The target is the CS domain of human cytochrome b5 reductase 4.

Target sequence: PSYPSYDWFQTDSLVTIAIYTKQKDINLDSIIVDHQNDSFRAETIIKDCLYLIHIGLSHEVQEDFSVRVVESVGKIEIVLQKKENTSWDFLG

Starting nanobody, numbered sequentially rather than by an antibody scheme: QLQLVESGGGLVQAGGSLRLSCTASGSTALMGWFRQGPGKEREFVAVIFIQTGNTYYVDSVKGRFTISRDNAKNTLYLQMNSLKSEDTAVYYCAAEDPDDPGEEYWGKGTRVTVSS

Structure prediction before any mutation:
């Protein structure tokens, strides 16, 4: 599997994880996000290659999330909702 | 409504340098530069994440361009060195508002022409 670069930003209530795949033909429907309170896993297949991110989050998140693709960059953004509205020093 | 205002574009000889600026009217989670050359699609150039300070570049500008930010002035910079004719483009500043994820804001662009 491939392990792409990622970075993140936050608000009081949200965490956004940005994943840089360097691939422009990202199929939104192929993106699988699996998370629990403090665990985050995202995977997708592009050109028969598995891209994988697995992070132990520093704080808990709620069940709801959203995903979007920024095709011009080859970026996937995943927005998670914080369980507690506190500032995170680290993603995980 | 987040507003982005670019400046610093102009005509420069190949091998020369130019510094672009972009001032944001409000909070940003990330800021970056895109460019569109004649007859080409708009392409990513560079981005900086405000909280982490991490930067990412398209391969064709690595080692020549440097993205940076002055937090006190809410201003993004792109230092462009060793300019080539293929760097000729309209350069656009872009940003994401942390409170509006998924929404990208764009400046009107600043023209850079690299002549031989």
């Amino acid at each position: 599997p491939s392990y792409p670069s990622y970075d993140w930003f936050q608000t009081d209530s949200l965490v956004t994880i940005a994943i840089y795949t360097k691939q422009k033909d990202i199929n939104l429907d192929s993106i699988i996000v699996d998370h629990q309170n403090d665990s985050f896993r995202a995977e997708t297949i592009i050109k028969d290659c598995l891209y994988l991110i697995h992070i132990g989050l520093s704080h808990e998140v709620q069940e709801d999330f959203s995903v979007r693709v920024v095709e011009s960059v080859g970026k996937i953004e995943i927005v998670l909702q914080k369980k507690e509205n506190t500032s995170w020093d680290f993603l995980g | 409504q987040l507003q982005l205002v670019e400046s610093g574009g102009g005509l420069v000889q190949a091998g020369g340098s130019l510094r672009l600026s972009c001032t944001a009217s409000g909070s940003t989670a990330l800021m970056g530069w895109f460019r569109q050359g004649p007859g080409k699609e708009r392409e990513f150039v560079a981005v900086i994440f405000i909280q982490t300070g991490n930067t990412y570049y398209v391969d064709s500008v690595k080692g020549r361009f440097t993205i940076s930010r002055d937090n006190a002035k809410n201003t993004l910079y792109l230092q462009m060195n060793s300019l080539k004719s293929e760097d000729t483009a309209v350069y656009y500043c872009a940003a994401e508002d942390p409170d509006d994820p998924g929404e990208e804001y764009w400046g009107k662009g600043t023209r850079v022409t690299v002549s031989s």

All structures and binding outcomes here were computed, not measured.

## Mutant 1: L30→T

L30, in the binder's CDR1 loop, rested against the target's F9. The prediction classed L30→T as affinity-enhancing, and this mutant became the baseline.

Threonine kept the F9 contact. Elsewhere, binder V47 met target Y20, binder F49 met target W8, and binder D59 formed a salt bridge with target K22. The smaller side chain may have let the surrounding surface settle closer.

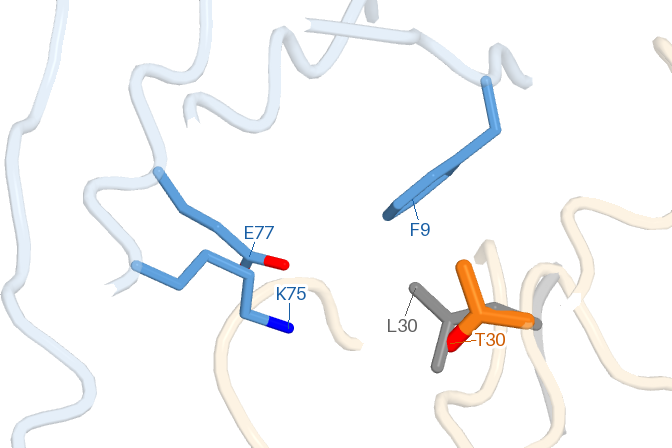
L30→T near target F9, K75 and E77, with the old side chain in gray, the new one in orange and target residues in blue. Dashes in these pictures mark polar contacts in a single prediction; the discussion ignores those that don't recur across predictions.

## Mutant 2: E104→D

The binder's E104, in CDR3, formed a salt bridge with the target's K75. E104→D left the predicted hold on the target far looser than the baseline's, and it was dropped.

The mutant could not be placed reliably on the target. Aspartate keeps the charge but is one carbon shorter, so this baseline may have depended on glutamate's reach to K75.

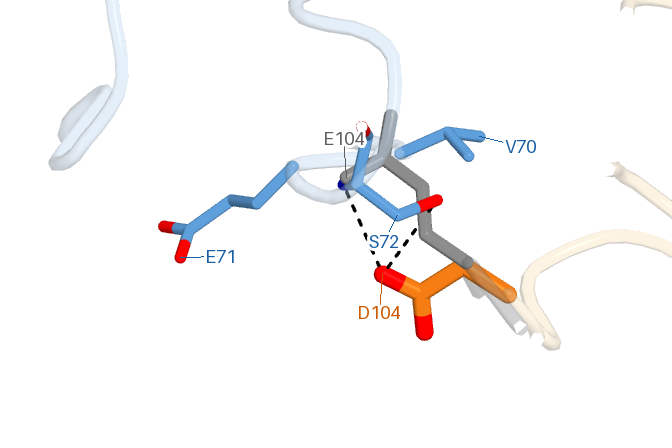
E104→D near target V70, E71 and S72, with the old binder overlaid on the new pose.

## Mutant 3: E103→D

Next door, the binder's E103 only grazed the target's R68. The modelled grip of the E103→D mutant neither tightened nor loosened appreciably, so the baseline stayed.

Aspartate was just as marginal a neighbor to R68, suggesting that length mattered little here. The salt bridge from binder D59 to target K22 disappeared at no evident cost.

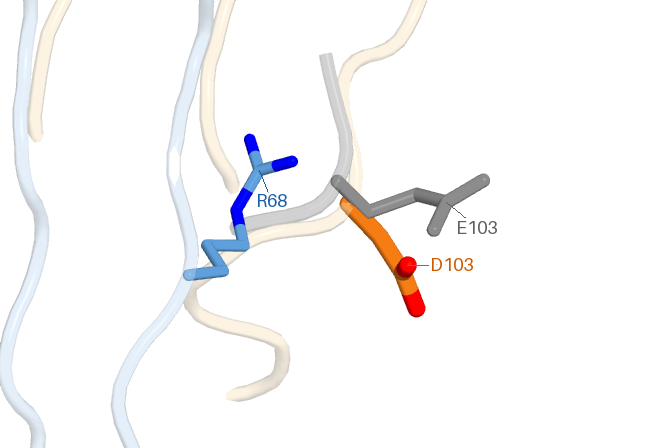
E103→D beside target R68.

## Mutant 4: N54→F

In CDR2, the binder's N54 lay against the target's D7 and hydrogen-bonded to it. Introducing N54→F sharply decreased predicted affinity, and asparagine was retained.

No trustworthy pose emerged. A plausible reason is that phenylalanine put a bulky, greasy ring beside a carboxylate while offering it no hydrogen bond.

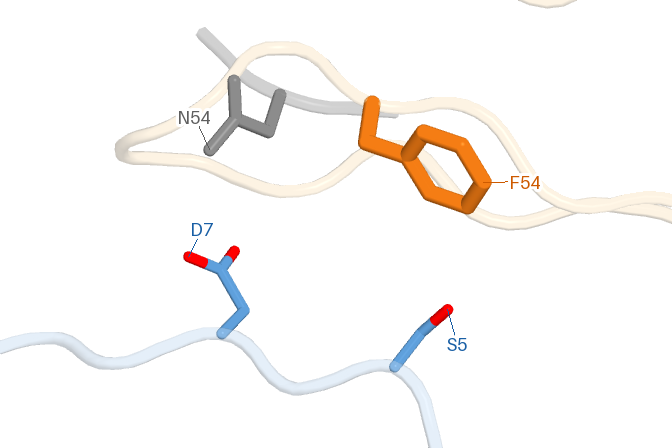
N54→F near target S5 and D7.

## Mutant 5: V47→E

The binder's V47, on the strand leading into CDR2, touched the target's Y20. V47→E was predicted to enhance affinity and joined T30 in the baseline.

Glutamate hydrogen-bonded to Y20 and formed a salt bridge with target K75, while binder E104 gained a hydrogen bond to target S72. These gains apparently outweighed the loss of contacts from binder D59, E96 and P101 to target K22, F9 and T16, respectively. A carboxylate can satisfy both a tyrosine hydroxyl and a lysine charge, which valine cannot.

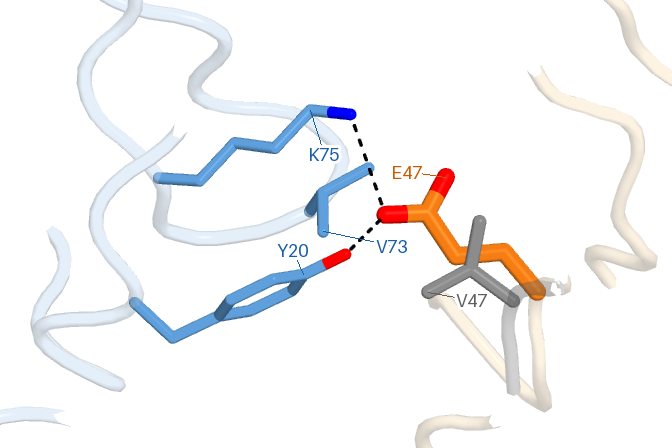
V47→E among target Y20, V73 and K75.

## Mutant 6: F49→N

The binder's F49, in CDR2, spread across the target's D7, W8, F9, A18 and Y20. F49→N left the computed hold tighter than the baseline's, and it was carried forward with T30 and E47.

Asparagine stayed against D7 and hydrogen-bonded to it and to the backbone of W8. Binder Q51 gained contact with F9 and a hydrogen bond to the target backbone at Q10, while binder E47 reached target V73. Although the ring had touched more residues, a small amide probably suited the acid and the accessible strand backbone better.

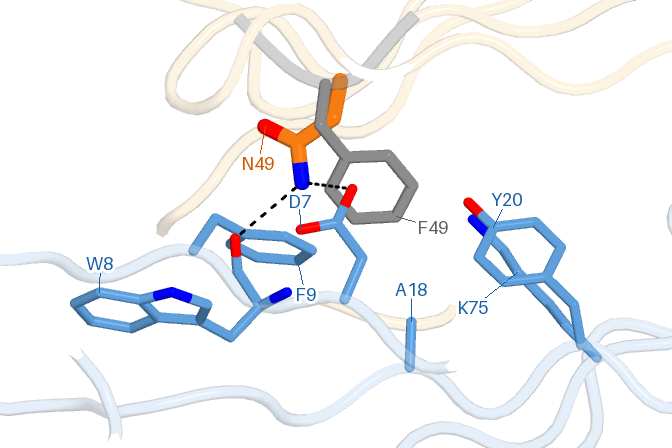
F49→N with target D7, W8, F9, A18, Y20 and K75.

## Mutant 7: E96→Q

At the start of CDR3, the binder's E96 formed a salt bridge with target K75 but also sat near the like charge of target E77. The predicted grip of the E96→Q mutant was about the same, and the change was not kept.

Glutamine hydrogen-bonded to E77 and leaned on target F9, while binder E104 paired with target R68. Losing the attraction to K75 may have offset the relief from repulsion.

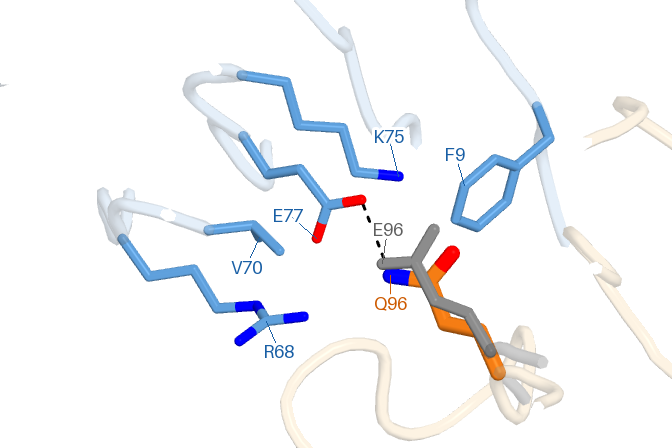
E96→Q with target F9, R68, V70, K75 and E77.

## Mutant 8: P101→Y

The binder's P101, in CDR3, nestled against target F9, T16 and V79, and its backbone hydrogen-bonded to target R68. Introducing P101→Y left predicted affinity essentially unchanged, so proline stayed.

Tyrosine kept the V79 contact and the backbone bond, gave up F9 and T16, and hydrogen-bonded to target S66. Binder E96 gained a salt bridge with R68, while binder T30 and P98 came off F9. The trade appears to have been even.

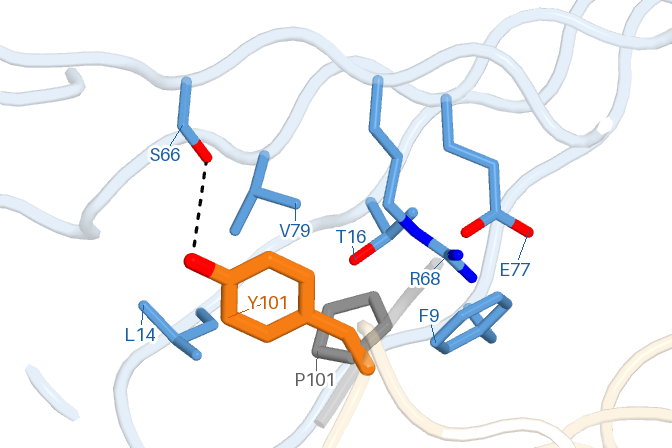
P101→Y with target F9, T16, S66, R68 and V79.

## Mutant 9: N54→H

This change returned to the binder's N54, a hydrogen-bond partner of the target's D7. N54→H came out affinity-neutral in the prediction and was not adopted.

Histidine reproduced both the hydrogen bond and the close contact with D7. Set beside phenylalanine on the earlier baseline, this suggests that a ring is acceptable here if it is polar enough to partner the acid.

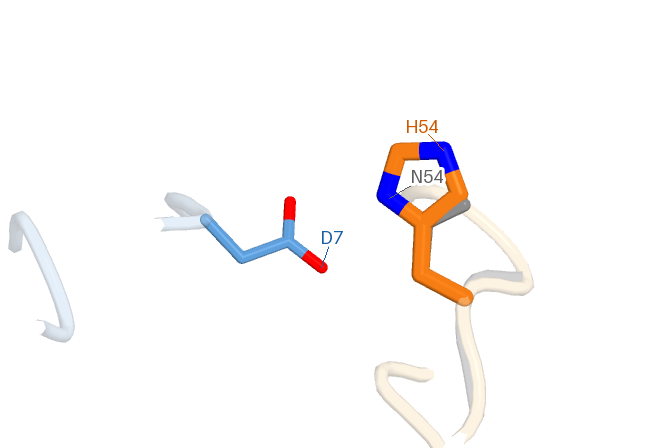
N54→H beside target D7.

## Mutant 10: Y56→V

At the far end of CDR2, the binder's Y56 lay against target D7 and Y20 and hydrogen-bonded to D7. Y56→V left the modelled hold much as it was, and the baseline stood.

Valine kept only the Y20 contact. Binder N49, T52 and N54 also bonded to D7, which may have made the tyrosine's hydroxyl dispensable.

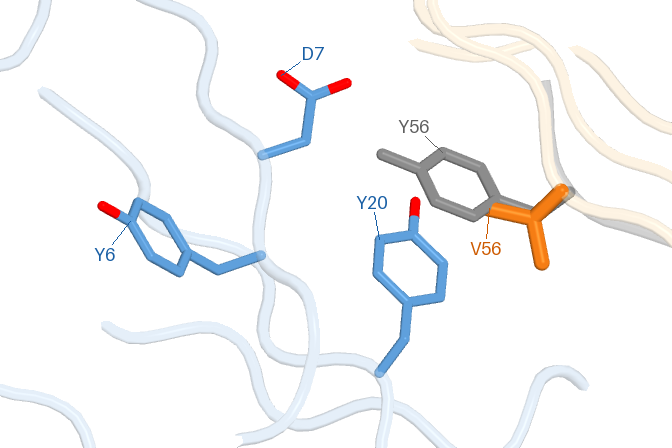
Y56→V near target Y6, D7 and Y20.

## Mutant 11: P101→E

The binder's P101, with its contacts to target F9, T16, V79 and R68, was next changed to glutamate. The predicted grip of the P101→E mutant was neither clearly tighter nor looser, and proline remained.

Glutamate merely brushed R68. However, binder E96 picked up F9 and a salt bridge with R68, and binder Q51 settled against target Q10. Those shifts may have compensated for the lost proline contacts.

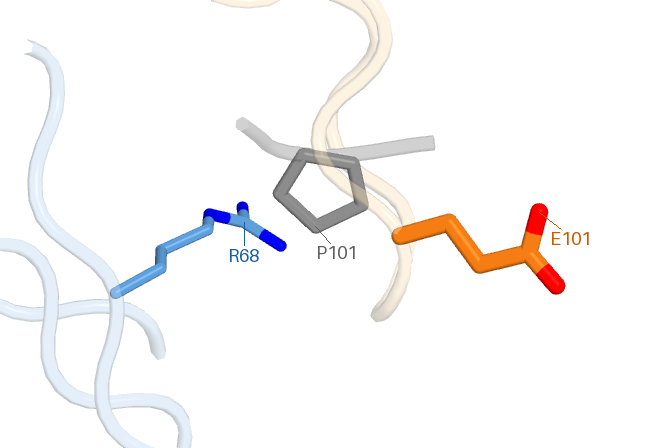
P101→E near target R68, with the old binder overlaid on the new pose.

## Mutant 12: E104→D

In the current baseline, the binder's E104 touched target V70 and hydrogen-bonded to target S72. Introducing E104→D here left computed affinity about unchanged, and it was not carried forward.

Aspartate formed a salt bridge with target R68 instead, as did binder E96. The same change had been very costly in mutant 2, when E104 paired with target K75. Binder E47 now bridged to that lysine, which probably freed position 104 from needing a long side chain.

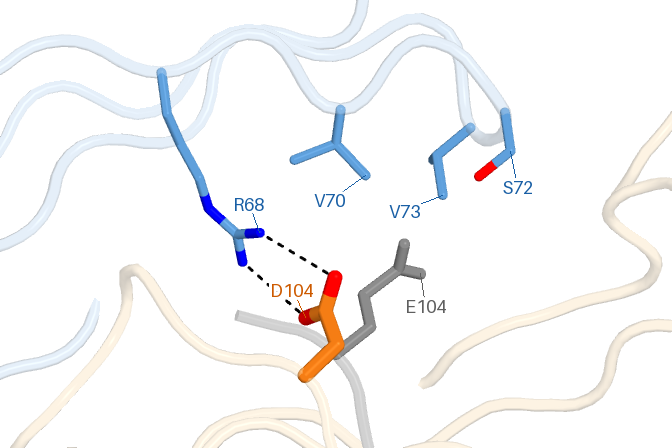
E104→D with target R68, V70, S72 and V73, with the old binder overlaid on the new pose.

## Mutant 13: E47→F

The binder's E47 hydrogen-bonded to target Y20, touched target V73 and paired with target K75. The prediction marked E47→F as affinity-reducing, so glutamate stayed.

Phenylalanine touched Y20 and V73 but made neither polar interaction. Binder F34 and F44 also lost V73, and binder T30 lost target F9. Both valine and phenylalanine fared worse than glutamate here, suggesting that hydrophobic contact alone could not replace the carboxylate.

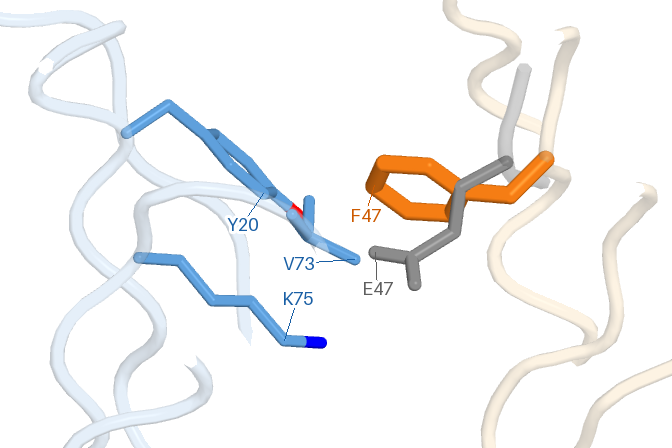
E47→F among target Y20, V73 and K75.

## Mutant 14: E104→N

This change removed the charge from the binder's E104, which contacted target V70 and S72. E104→N left the predicted hold about level with the baseline's and was not kept.

Asparagine found no lasting partner on the target, while binder D100 gained a salt bridge with target R68. This supports the idea that position 104 mattered little once binder E47 was present.

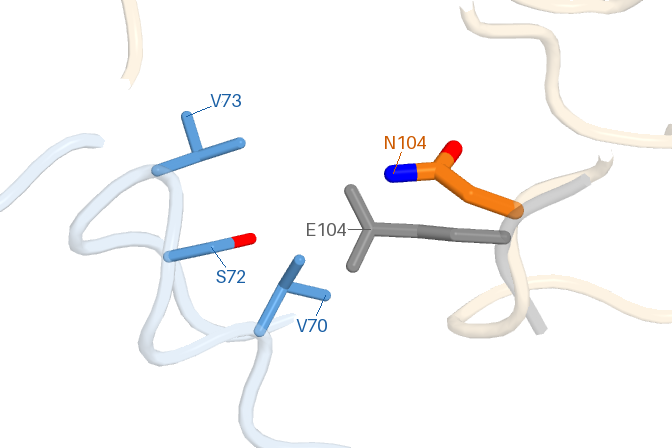
E104→N near target V70, S72 and V73.

## Mutant 15: A29→W

In CDR1, the binder's A29 set its methyl group against the target's F9. The modelled grip of the A29→W mutant loosened greatly, and the change was rejected.

Tryptophan still touched F9, but binder T30 and P101 no longer did. New salt bridges from binder E96 and E104 to target R68 did not rescue the mutant. The large ring probably crowded its neighbors away from F9.

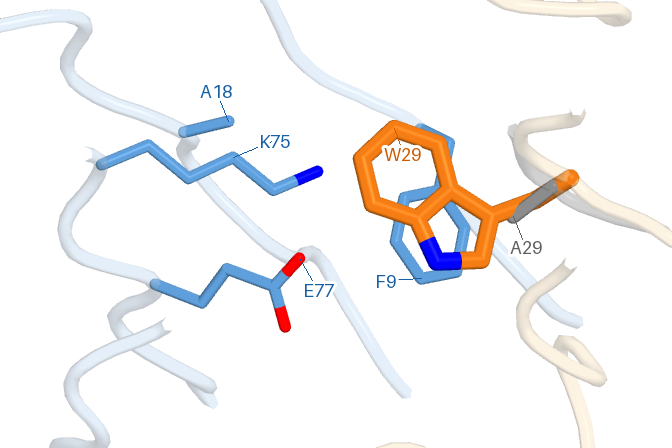
A29→W with target F9, A18, K75 and E77.

## Mutant 16: A29→V

The same binder alanine, resting on target F9, was changed to valine. Introducing A29→V decreased predicted affinity, so alanine remained.

Valine kept the F9 contact, but binder T30 and P98 lost theirs, and binder F34 came off target V73. The penalty was smaller than tryptophan's, consistent with a tight space where cost rises with bulk.

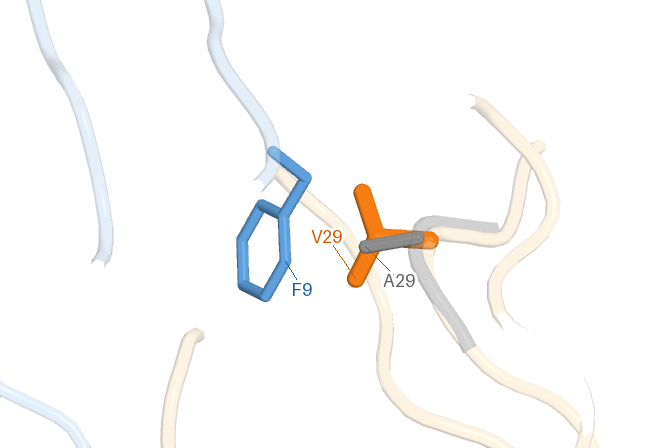
A29→V beside target F9.

## What the predictions favor

The best design of the series combined L30→T/V47→E/F49→N and was predicted to bind far better than the starting nanobody.

Final sequence: QLQLVESGGGLVQAGGSLRLSCTASGSTATMGWFRQGPGKEREFVAEINIQTGNTYYVDSVKGRFTISRDNAKNTLYLQMNSLKSEDTAVYYCAAEDPDDPGEEYWGKGTRVTVSS

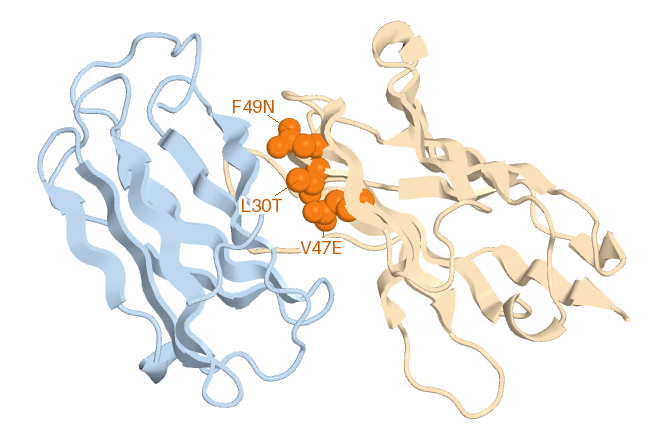
The final complex, with the target in pale blue, the binder in pale orange and side chains that differ from the start as orange spheres.

The predictions favor a binder that matches the polar groups on the target's strands. Binder position 47 did best with glutamate, which served both target Y20 and K75. Target D7 drew hydrogen bonds from binder N49, T52, N54 and Y56, though the last was dispensable. Asparagine suited position 49, where it also reached the target backbone, and either asparagine or histidine suited 54.

Around target F9, small binder residues were preferred: alanine at 29 and threonine at 30. Binder F34 and F44 supplied hydrophobic contact with target V73, though neither was varied. In CDR3, positions 96, 101 and 103 tolerated the changes tried, as did 104 in the baseline containing E47.

The changes to avoid, according to these predictions, are extra bulk at binder position 29, phenylalanine at 47, 49 or 54, and shortening an acidic side chain on which the salt bridge to target K75 may depend.